Researcher: The target is pyridoxamine 5'-phosphate oxidase from Intrasporangiaceae.

Its sequence is: MTTIQSTGRSPAPVDHRGLDVLNLDDCLLRIASRPMGRVAFQDKGEVIVLPVNHVIDESTIAFRTRWDSTLAAAVNHESVTFQVDHYDPLQHTGWSVLVRGAADTVSDPAACARFEELLDVPWEGHPEETFWTAIRLQEVTGRELTSSRSECGCC

The starting minibinder is: MSDAEIKARLDARGRKYARLLQRTDSPNVRDEFREAMAILRDRLRGEAQSPESRALLDRAAAKYGVDV

Predicted starting complex, target first:
Amino acid sequence: MTTIQSTGRSPAPVDHRGLDVLNLDDCLLRIASRPMGRVAFQDKGEVIVLPVNHVIDESTIAFRTRWDSTLAAAVNHESVTFQVDHYDPLQHTGWSVLVRGAADTVSDPAACARFEELLDVPWEGHPEETFWTAIRLQEVTGRELTSSRSECGCC
Amino acid sequence: MSDAEIKARLDARGRKYARLLQRTDSPNVRDEFREAMAILRDRLRGEAQSPESRALLDRAAAKYGVDV
Repeated sequence: MTTIQSTGRSPAPVDHRGLDVLNLDDCLLRIASRPMGRVAFQDKGEVIVLPVNHVIDESTIAFRTRWDSTLAAAVNHESVTFQVDHYDPLQHTGWSVLVRGAADTVSDPAACARFEELLDVPWEGHPEETFWTAIRLQEVTGRELTSSRSECGCC
Repeated sequence: MSDAEIKARLDARGRKYARLLQRTDSPNVRDEFREAMAILRDRLRGEAQSPESRALLDRAAAKYGVDV
């Protein structure tokens, strides 16, 4: 099931903390705008969070994963969480995008080539020590903190 | 990386997201993606082997709202 929040009109919908809810297209653009996110998964009953250098192609998030990593054991069609954010400490604005989806190995060489082309620079490690993981999006939620500090008080 | 490959990386990023860029109502989201494209263009410009390749990168990035 994919949860899509598509209402972007003013006033924007907000959650219980007063944060604006982002629509899917804005979430996808925000994921694409950052070179690194985090994957959260379970390992031996604990939640582990690891950074990944991701790309996004349509509604698929992909990143290289080392075969000998703890993350590799979680790439078995099980649900994982991916997260990316940005915060501007000068303007006190920012956003967070959370993705839930199933993580699988990418076996299609054409898909791997497309993901490689989306990297900022070519992968410089030993490619035989890694594989491409893809997360098929099941739920995407975006939150944005807009500039509430623009209220400086009218003196 | 060859000059052609460098330009292809910028174009691939821009082409994949061009439709989404036109649909967003958020100036902030659009500006953030423009900034990301500008950072990529600058990095790739450092990889370029000729002034002609750098000029091609600048023109390619301009399609996505990135100024020099």

Modeller: These structures and binding effects are computed predictions, so experiments might show something different.

Researcher: Does R43→L give the binder better affinity than the starting design, our first baseline?

Modeller: No, far poorer predicted affinity. R43, on binder helix 2, rests against target V121, and with leucine the binder has no reliable placement. Hydrophobicity alone seems insufficient here; arginine's reach or charge may matter beside the target's acidic D120.

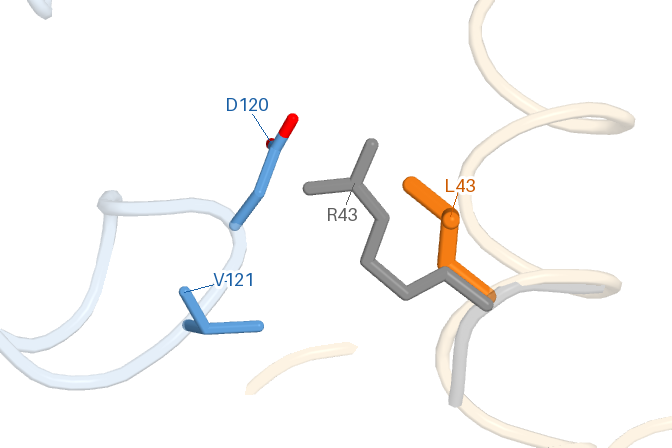
R43→L overlaid on the earlier pose near target D120 and V121, with the old side chain gray, the new one orange and target residues blue. Each close-up shows one of several predicted models, with close polar atoms joined by dashes; a bond that most other predictions lack is treated as absent in the text.

Researcher: Is binding impaired by K16→W?

Modeller: Yes, predicted binding is impaired. K16, on binder helix 1, lies against target D57 and L118 and forms a salt bridge with D57. Tryptophan's contacts are uncertain, but its bulky, neutral ring cannot supply that charge pairing.

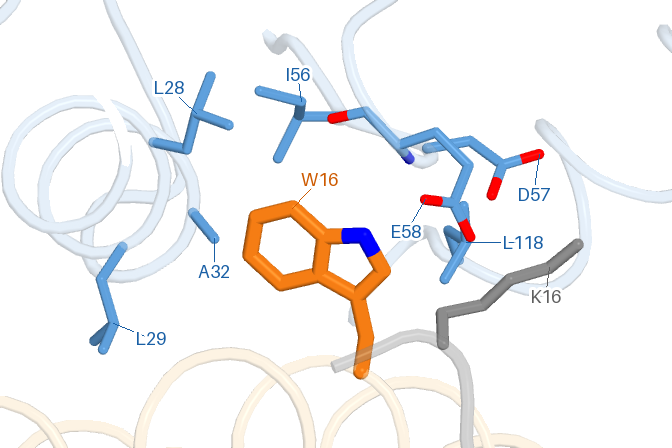
K16→W among target residues including I56, D57, E58 and L118.

Researcher: Does the T24→L/F33→Q/A36→S mutant outperform the baseline?

Modeller: No, it is predicted to underperform badly. Binder loop residue T24 hydrogen-bonds to target D26 and touches L29, while F33 and A36 on helix 2 meet target L29 and S33, respectively. The mutant has no dependable pose. Losing threonine's hydroxyl or making the helix face more polar could hurt, but the effects cannot be separated.

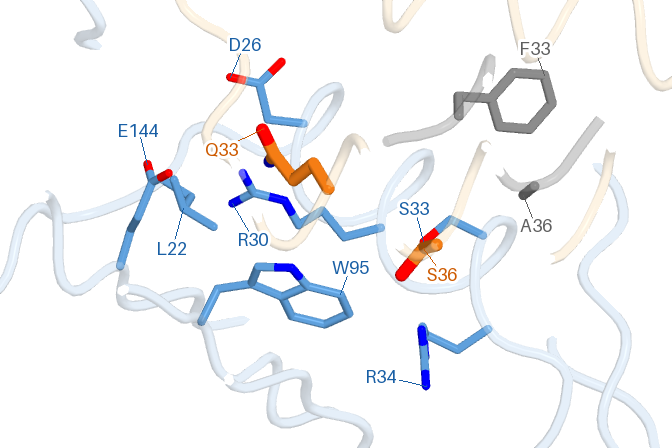
A36→S and F33→Q overlaid on the earlier pose, with target residues including D26, R30, S33 and W95.

Researcher: With R13→Y, would the binder hold the target more firmly?

Modeller: No, much less firmly in the prediction. From binder helix 1, R13 forms a salt bridge with target D120 and a hydrogen bond to the L118 backbone. The mutant's placement is unresolved, but this target loop probably favors a flexible cation over an aromatic ring.

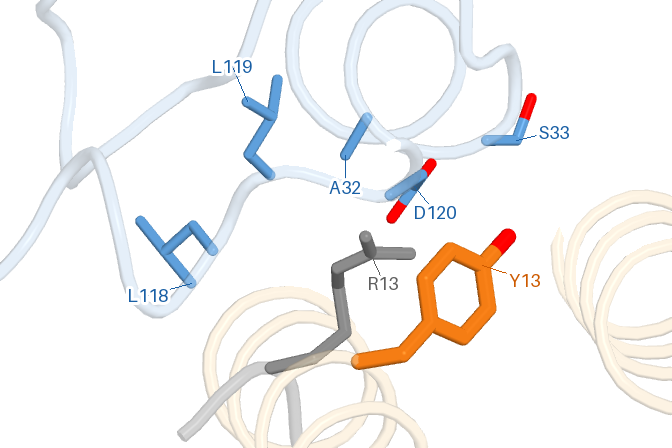
R13→Y with target A32, S33, L118, L119 and D120.

Researcher: Does N28→S give better affinity than the baseline?

Modeller: Yes, better predicted affinity. N28, on binder helix 2, only grazes target R30 and E144. Serine hydrogen-bonds to both and adds a backbone hydrogen bond with R30, while binder E32 gains contact with target S33. The short hydroxyl side chain seems to fit this polar spot better. This mutant becomes the baseline.

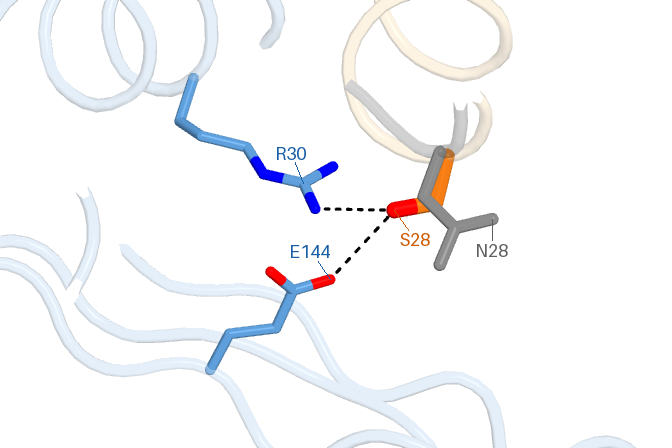
N28→S beside target R30 and E144.

Researcher: Is binding impaired by T24→R/S28→N/V29→M?

Modeller: Yes, severely, according to the prediction. The mutant gives up the helpful serine and binder T24's hydroxyl, which bonds to target D26. It also lengthens binder residue 29, where valine on helix 2 nestles against target D26, L29 and R30. Crowding may add to the loss of serine, though no trustworthy pose shows it.

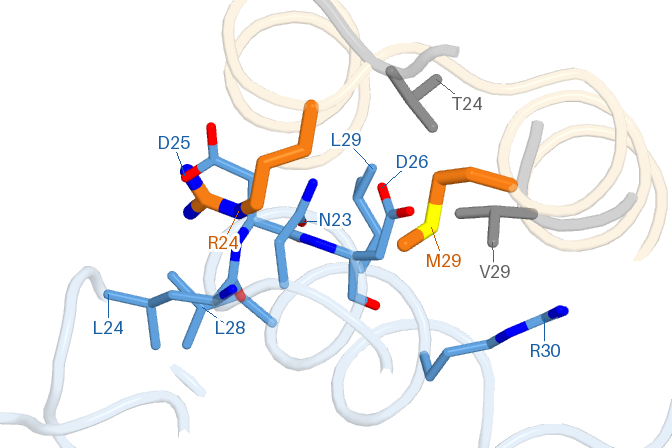
V29→M and T24→R overlaid on the earlier pose, with target residues including D25, D26, L29 and R30.

Researcher: Does R13→K/L21→V/A60→I outperform the baseline at binding?

Modeller: Yes, it is predicted to outperform, and all three substitutions carry forward. On binder helix 1, K13 keeps the salt bridge to target D120, and V21 keeps the contact with target L29. Position 60, on helix 3, has no lasting target contact either way. Binder R43 loses a salt bridge it makes to D120 in the preceding baseline, so the contacts do not explain the gain.

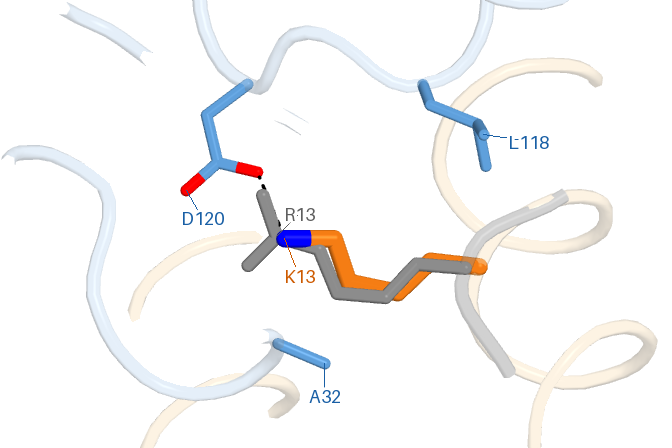
R13→K with target A32, L118 and D120.

Researcher: Would E32→S make the binder hold on more firmly?

Modeller: No, its expected hold is far weaker. E32, on binder helix 2, forms a salt bridge with target R30 and both touches and hydrogen-bonds to target W95. The mutant cannot be placed with confidence; serine presumably lacks the length and charge for those interactions.

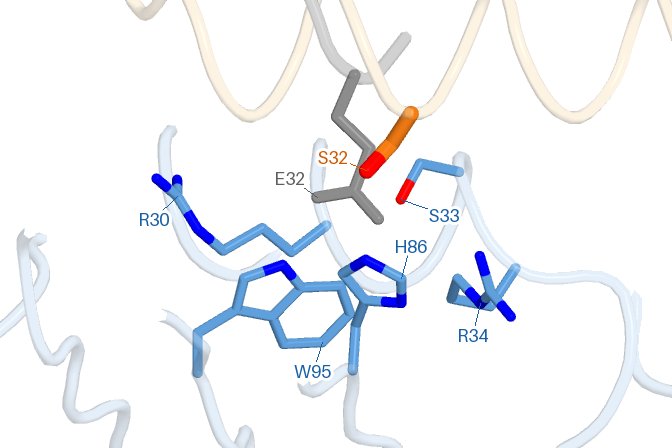
E32→S with target residues including R30, H86 and W95.

Researcher: Does A48→L/L56→E improve affinity?

Modeller: Yes, computed affinity is better, and both substitutions join the baseline. Binder position 48 lies in a loop and 56 on helix 3. Neither steadily touches the target before or after, so contacts offer no explanation. An effect on the binder's own fold is possible.

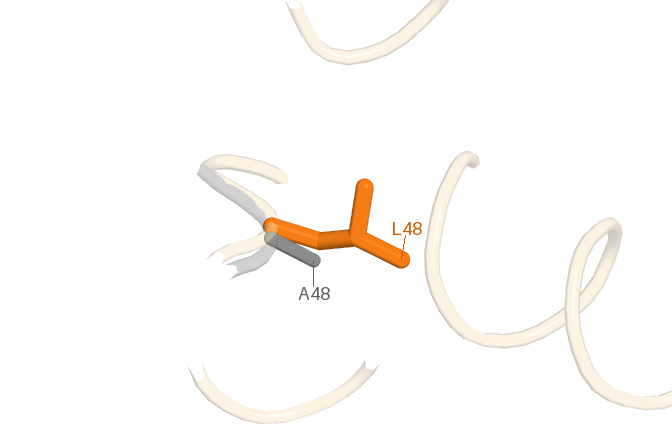
A48→L, with no target residue close enough to be drawn.

Researcher: Is binding impaired by V29→A?

Modeller: Not at all; predicted binding is enhanced, and this becomes the baseline. Valine touches target D26, L29 and R30, whereas alanine touches only R30. Binder T24 loses its hydrogen bond to target D26, but binder S26 gains one. Binder R23 also settles against target D25, and binder S28 regains a hydrogen bond to R30. The smaller side chain may let its neighbors seat better.

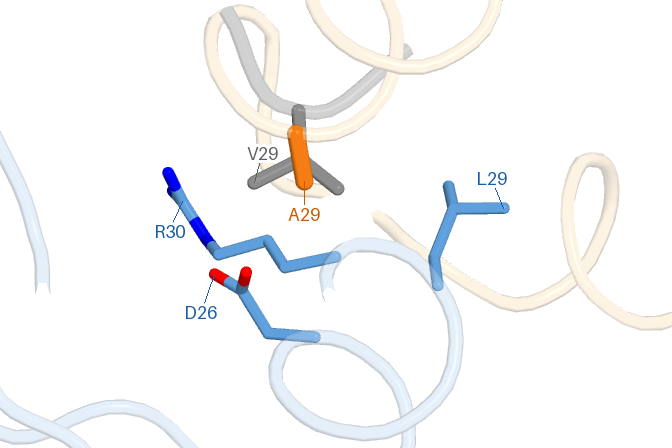
V29→A beside target D26, L29 and R30.

Researcher: Does the L20→F/R43→Y mutant outperform that baseline?

Modeller: No, its modelled binding is far worse. L20, on binder helix 1, fits against target D25, L28 and L29, while binder R43 meets target V121. No convincing pose emerges with the aromatic replacements. Phenylalanine may crowd its site, and tyrosine removes a positive charge, but either could be responsible.

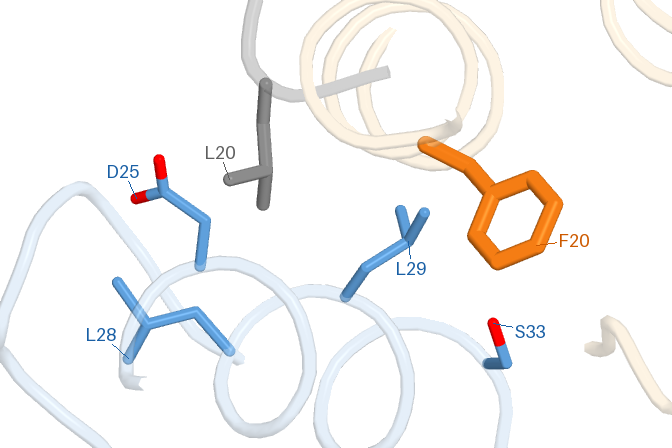
L20→F overlaid on the earlier pose near target D25, L28, L29 and S33.

Researcher: With L20→M/L40→Q, would the binder grip more firmly?

Modeller: No, much less firmly, as modelled. Binder M20 keeps target L28 and L29 but trades D25 for A32. On helix 2, Q40 keeps leucine's contact with target D120 and adds a hydrogen bond to its backbone. However, binder A12 and K16 lose their packing against target E117 and D57, and binder Y17 loses its bond to the target I56 backbone. Helix 1 may sit less well, through either substitution.

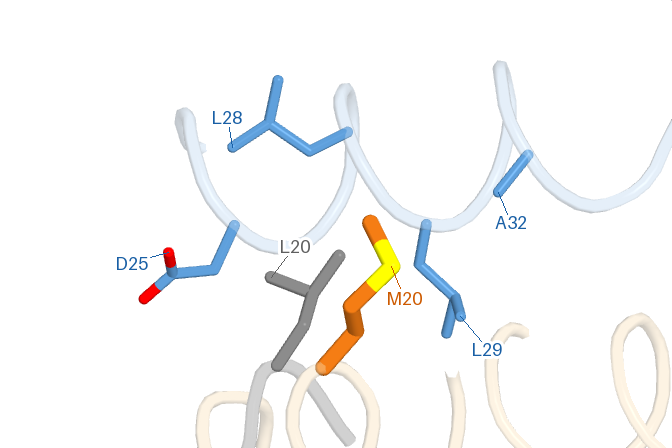
L20→M with target D25, L28, L29 and A32.

Researcher: Does T24→K give better affinity than the baseline?

Modeller: No, much poorer predicted affinity. Threonine in this binder loop leans on target L29, while lysine finds no stable partner. Binder A29 picks up contact with L29, but binder F33 loses a backbone hydrogen bond with target S33. A compact residue seems to suit the loop better than a long cation, despite the target's nearby acids.

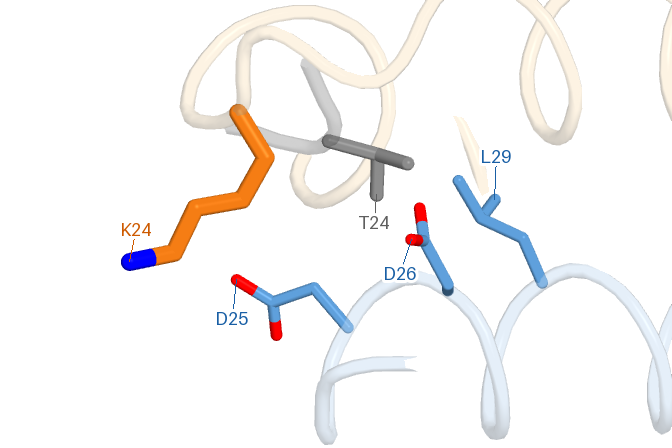
T24→K near target D25, D26 and L29.

Researcher: Is binding impaired by K16→M/S26→W/R43→S?

Modeller: Yes, predicted binding is greatly impaired. Methionine cannot keep binder K16's salt bridge to target D57, tryptophan removes the loop hydroxyl that bonds to target D26, and serine is probably too short to reach target V121. The new arrangement is uncertain, and each loss could contribute.

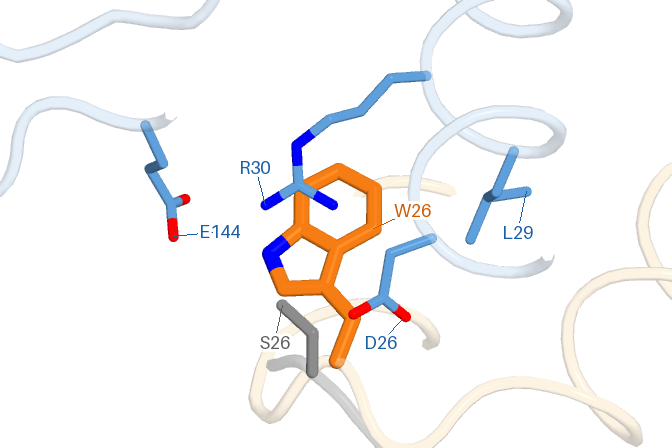
S26→W with target D26, L29, R30 and E144.

Researcher: Does K16→H/L20→V/L40→Y outperform the baseline?

Modeller: No, it is expected to underperform by a wide margin. Histidine is shorter than lysine and mostly neutral, so probably a poorer partner for target D57. Valine has less reach toward target L28 and L29, and tyrosine adds bulk beside target D120. Without a reliable pose, these remain possibilities.

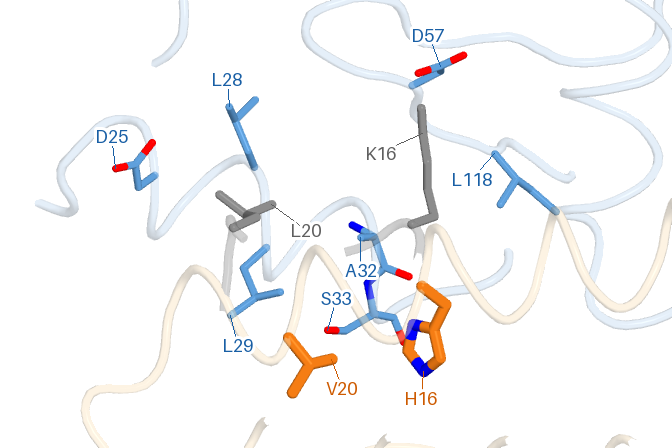
K16→H and L20→V overlaid on the earlier pose, with target residues including L28, L29, D57 and L118.

Researcher: Would Y17→F/S28→A give a firmer hold?

Modeller: No, the predicted hold is far weaker. Each substitution removes a hydroxyl. On binder helix 1, F17 still touches target A32 but loses tyrosine's packing against I56 and hydrogen bond to its backbone. Binder A28 merely brushes target R30 and E144, to which serine bonds. Hydrogen bonds from binder S26 and F33 to target D26 and S33 also disappear. Both hydroxyls plausibly matter, though their shares are unknown.

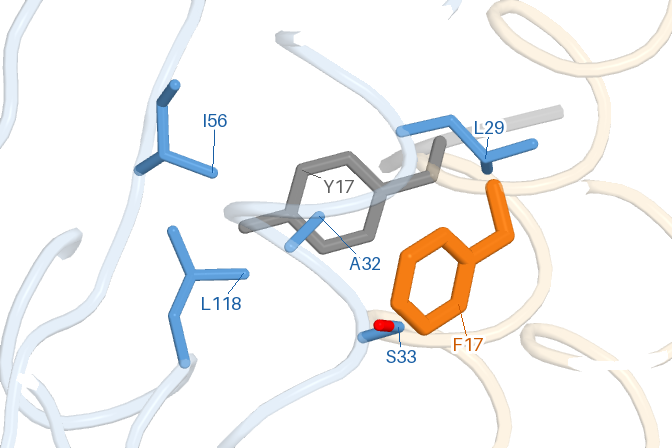
Y17→F with target residues including A32, I56 and L118.

Researcher: Which design is best overall?

Modeller: The one carrying R13→K/L21→V/N28→S/V29→A/A48→L/L56→E/A60→I. It has a confidently modelled interface and is predicted to bind far better than the start.

Its sequence is: MSDAEIKARLDAKGRKYARLVQRTDSPSARDEFREAMAILRDRLRGELQSPESRAELDRIAAKYGVDV

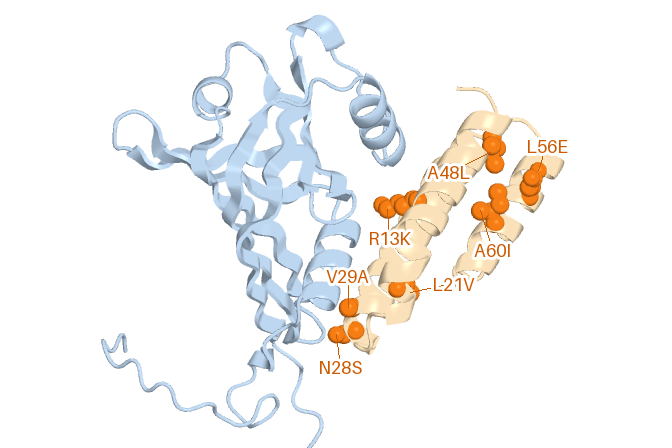
The whole final complex, with the target pale blue, the binder pale orange and side chains that differ from the start as orange spheres.

Researcher: What does this target want from a binder?

Modeller: On binder helix 1, the predictions favor long cations facing target acids: K13 with D120, K16 with D57 and R23 with D25. Binder R9 bonds to the target backbone at E116, E117 and L119, and Y17 does so at I56. Binder L20, V21, T24 and F33 gather around target L29, offering it a largely nonpolar surface.

Around the start of helix 2, they favor small binder residues: serine at 26 for target D26, serine at 28 for target R30 and E144, and alanine at 29. Farther along, binder E32 reaches target H86 and W95, while binder A36, L40 and R43 meet target S33, D120 and V121, respectively.

Single substitutions argue against tyrosine at binder position 13, tryptophan at 16, lysine at 24, serine at 32 and leucine at 43. Less decisively, since the substitutions come in groups, the predictions also disfavor replacing binder L20 or L40, or removing the hydroxyls at 17, 26 and 28.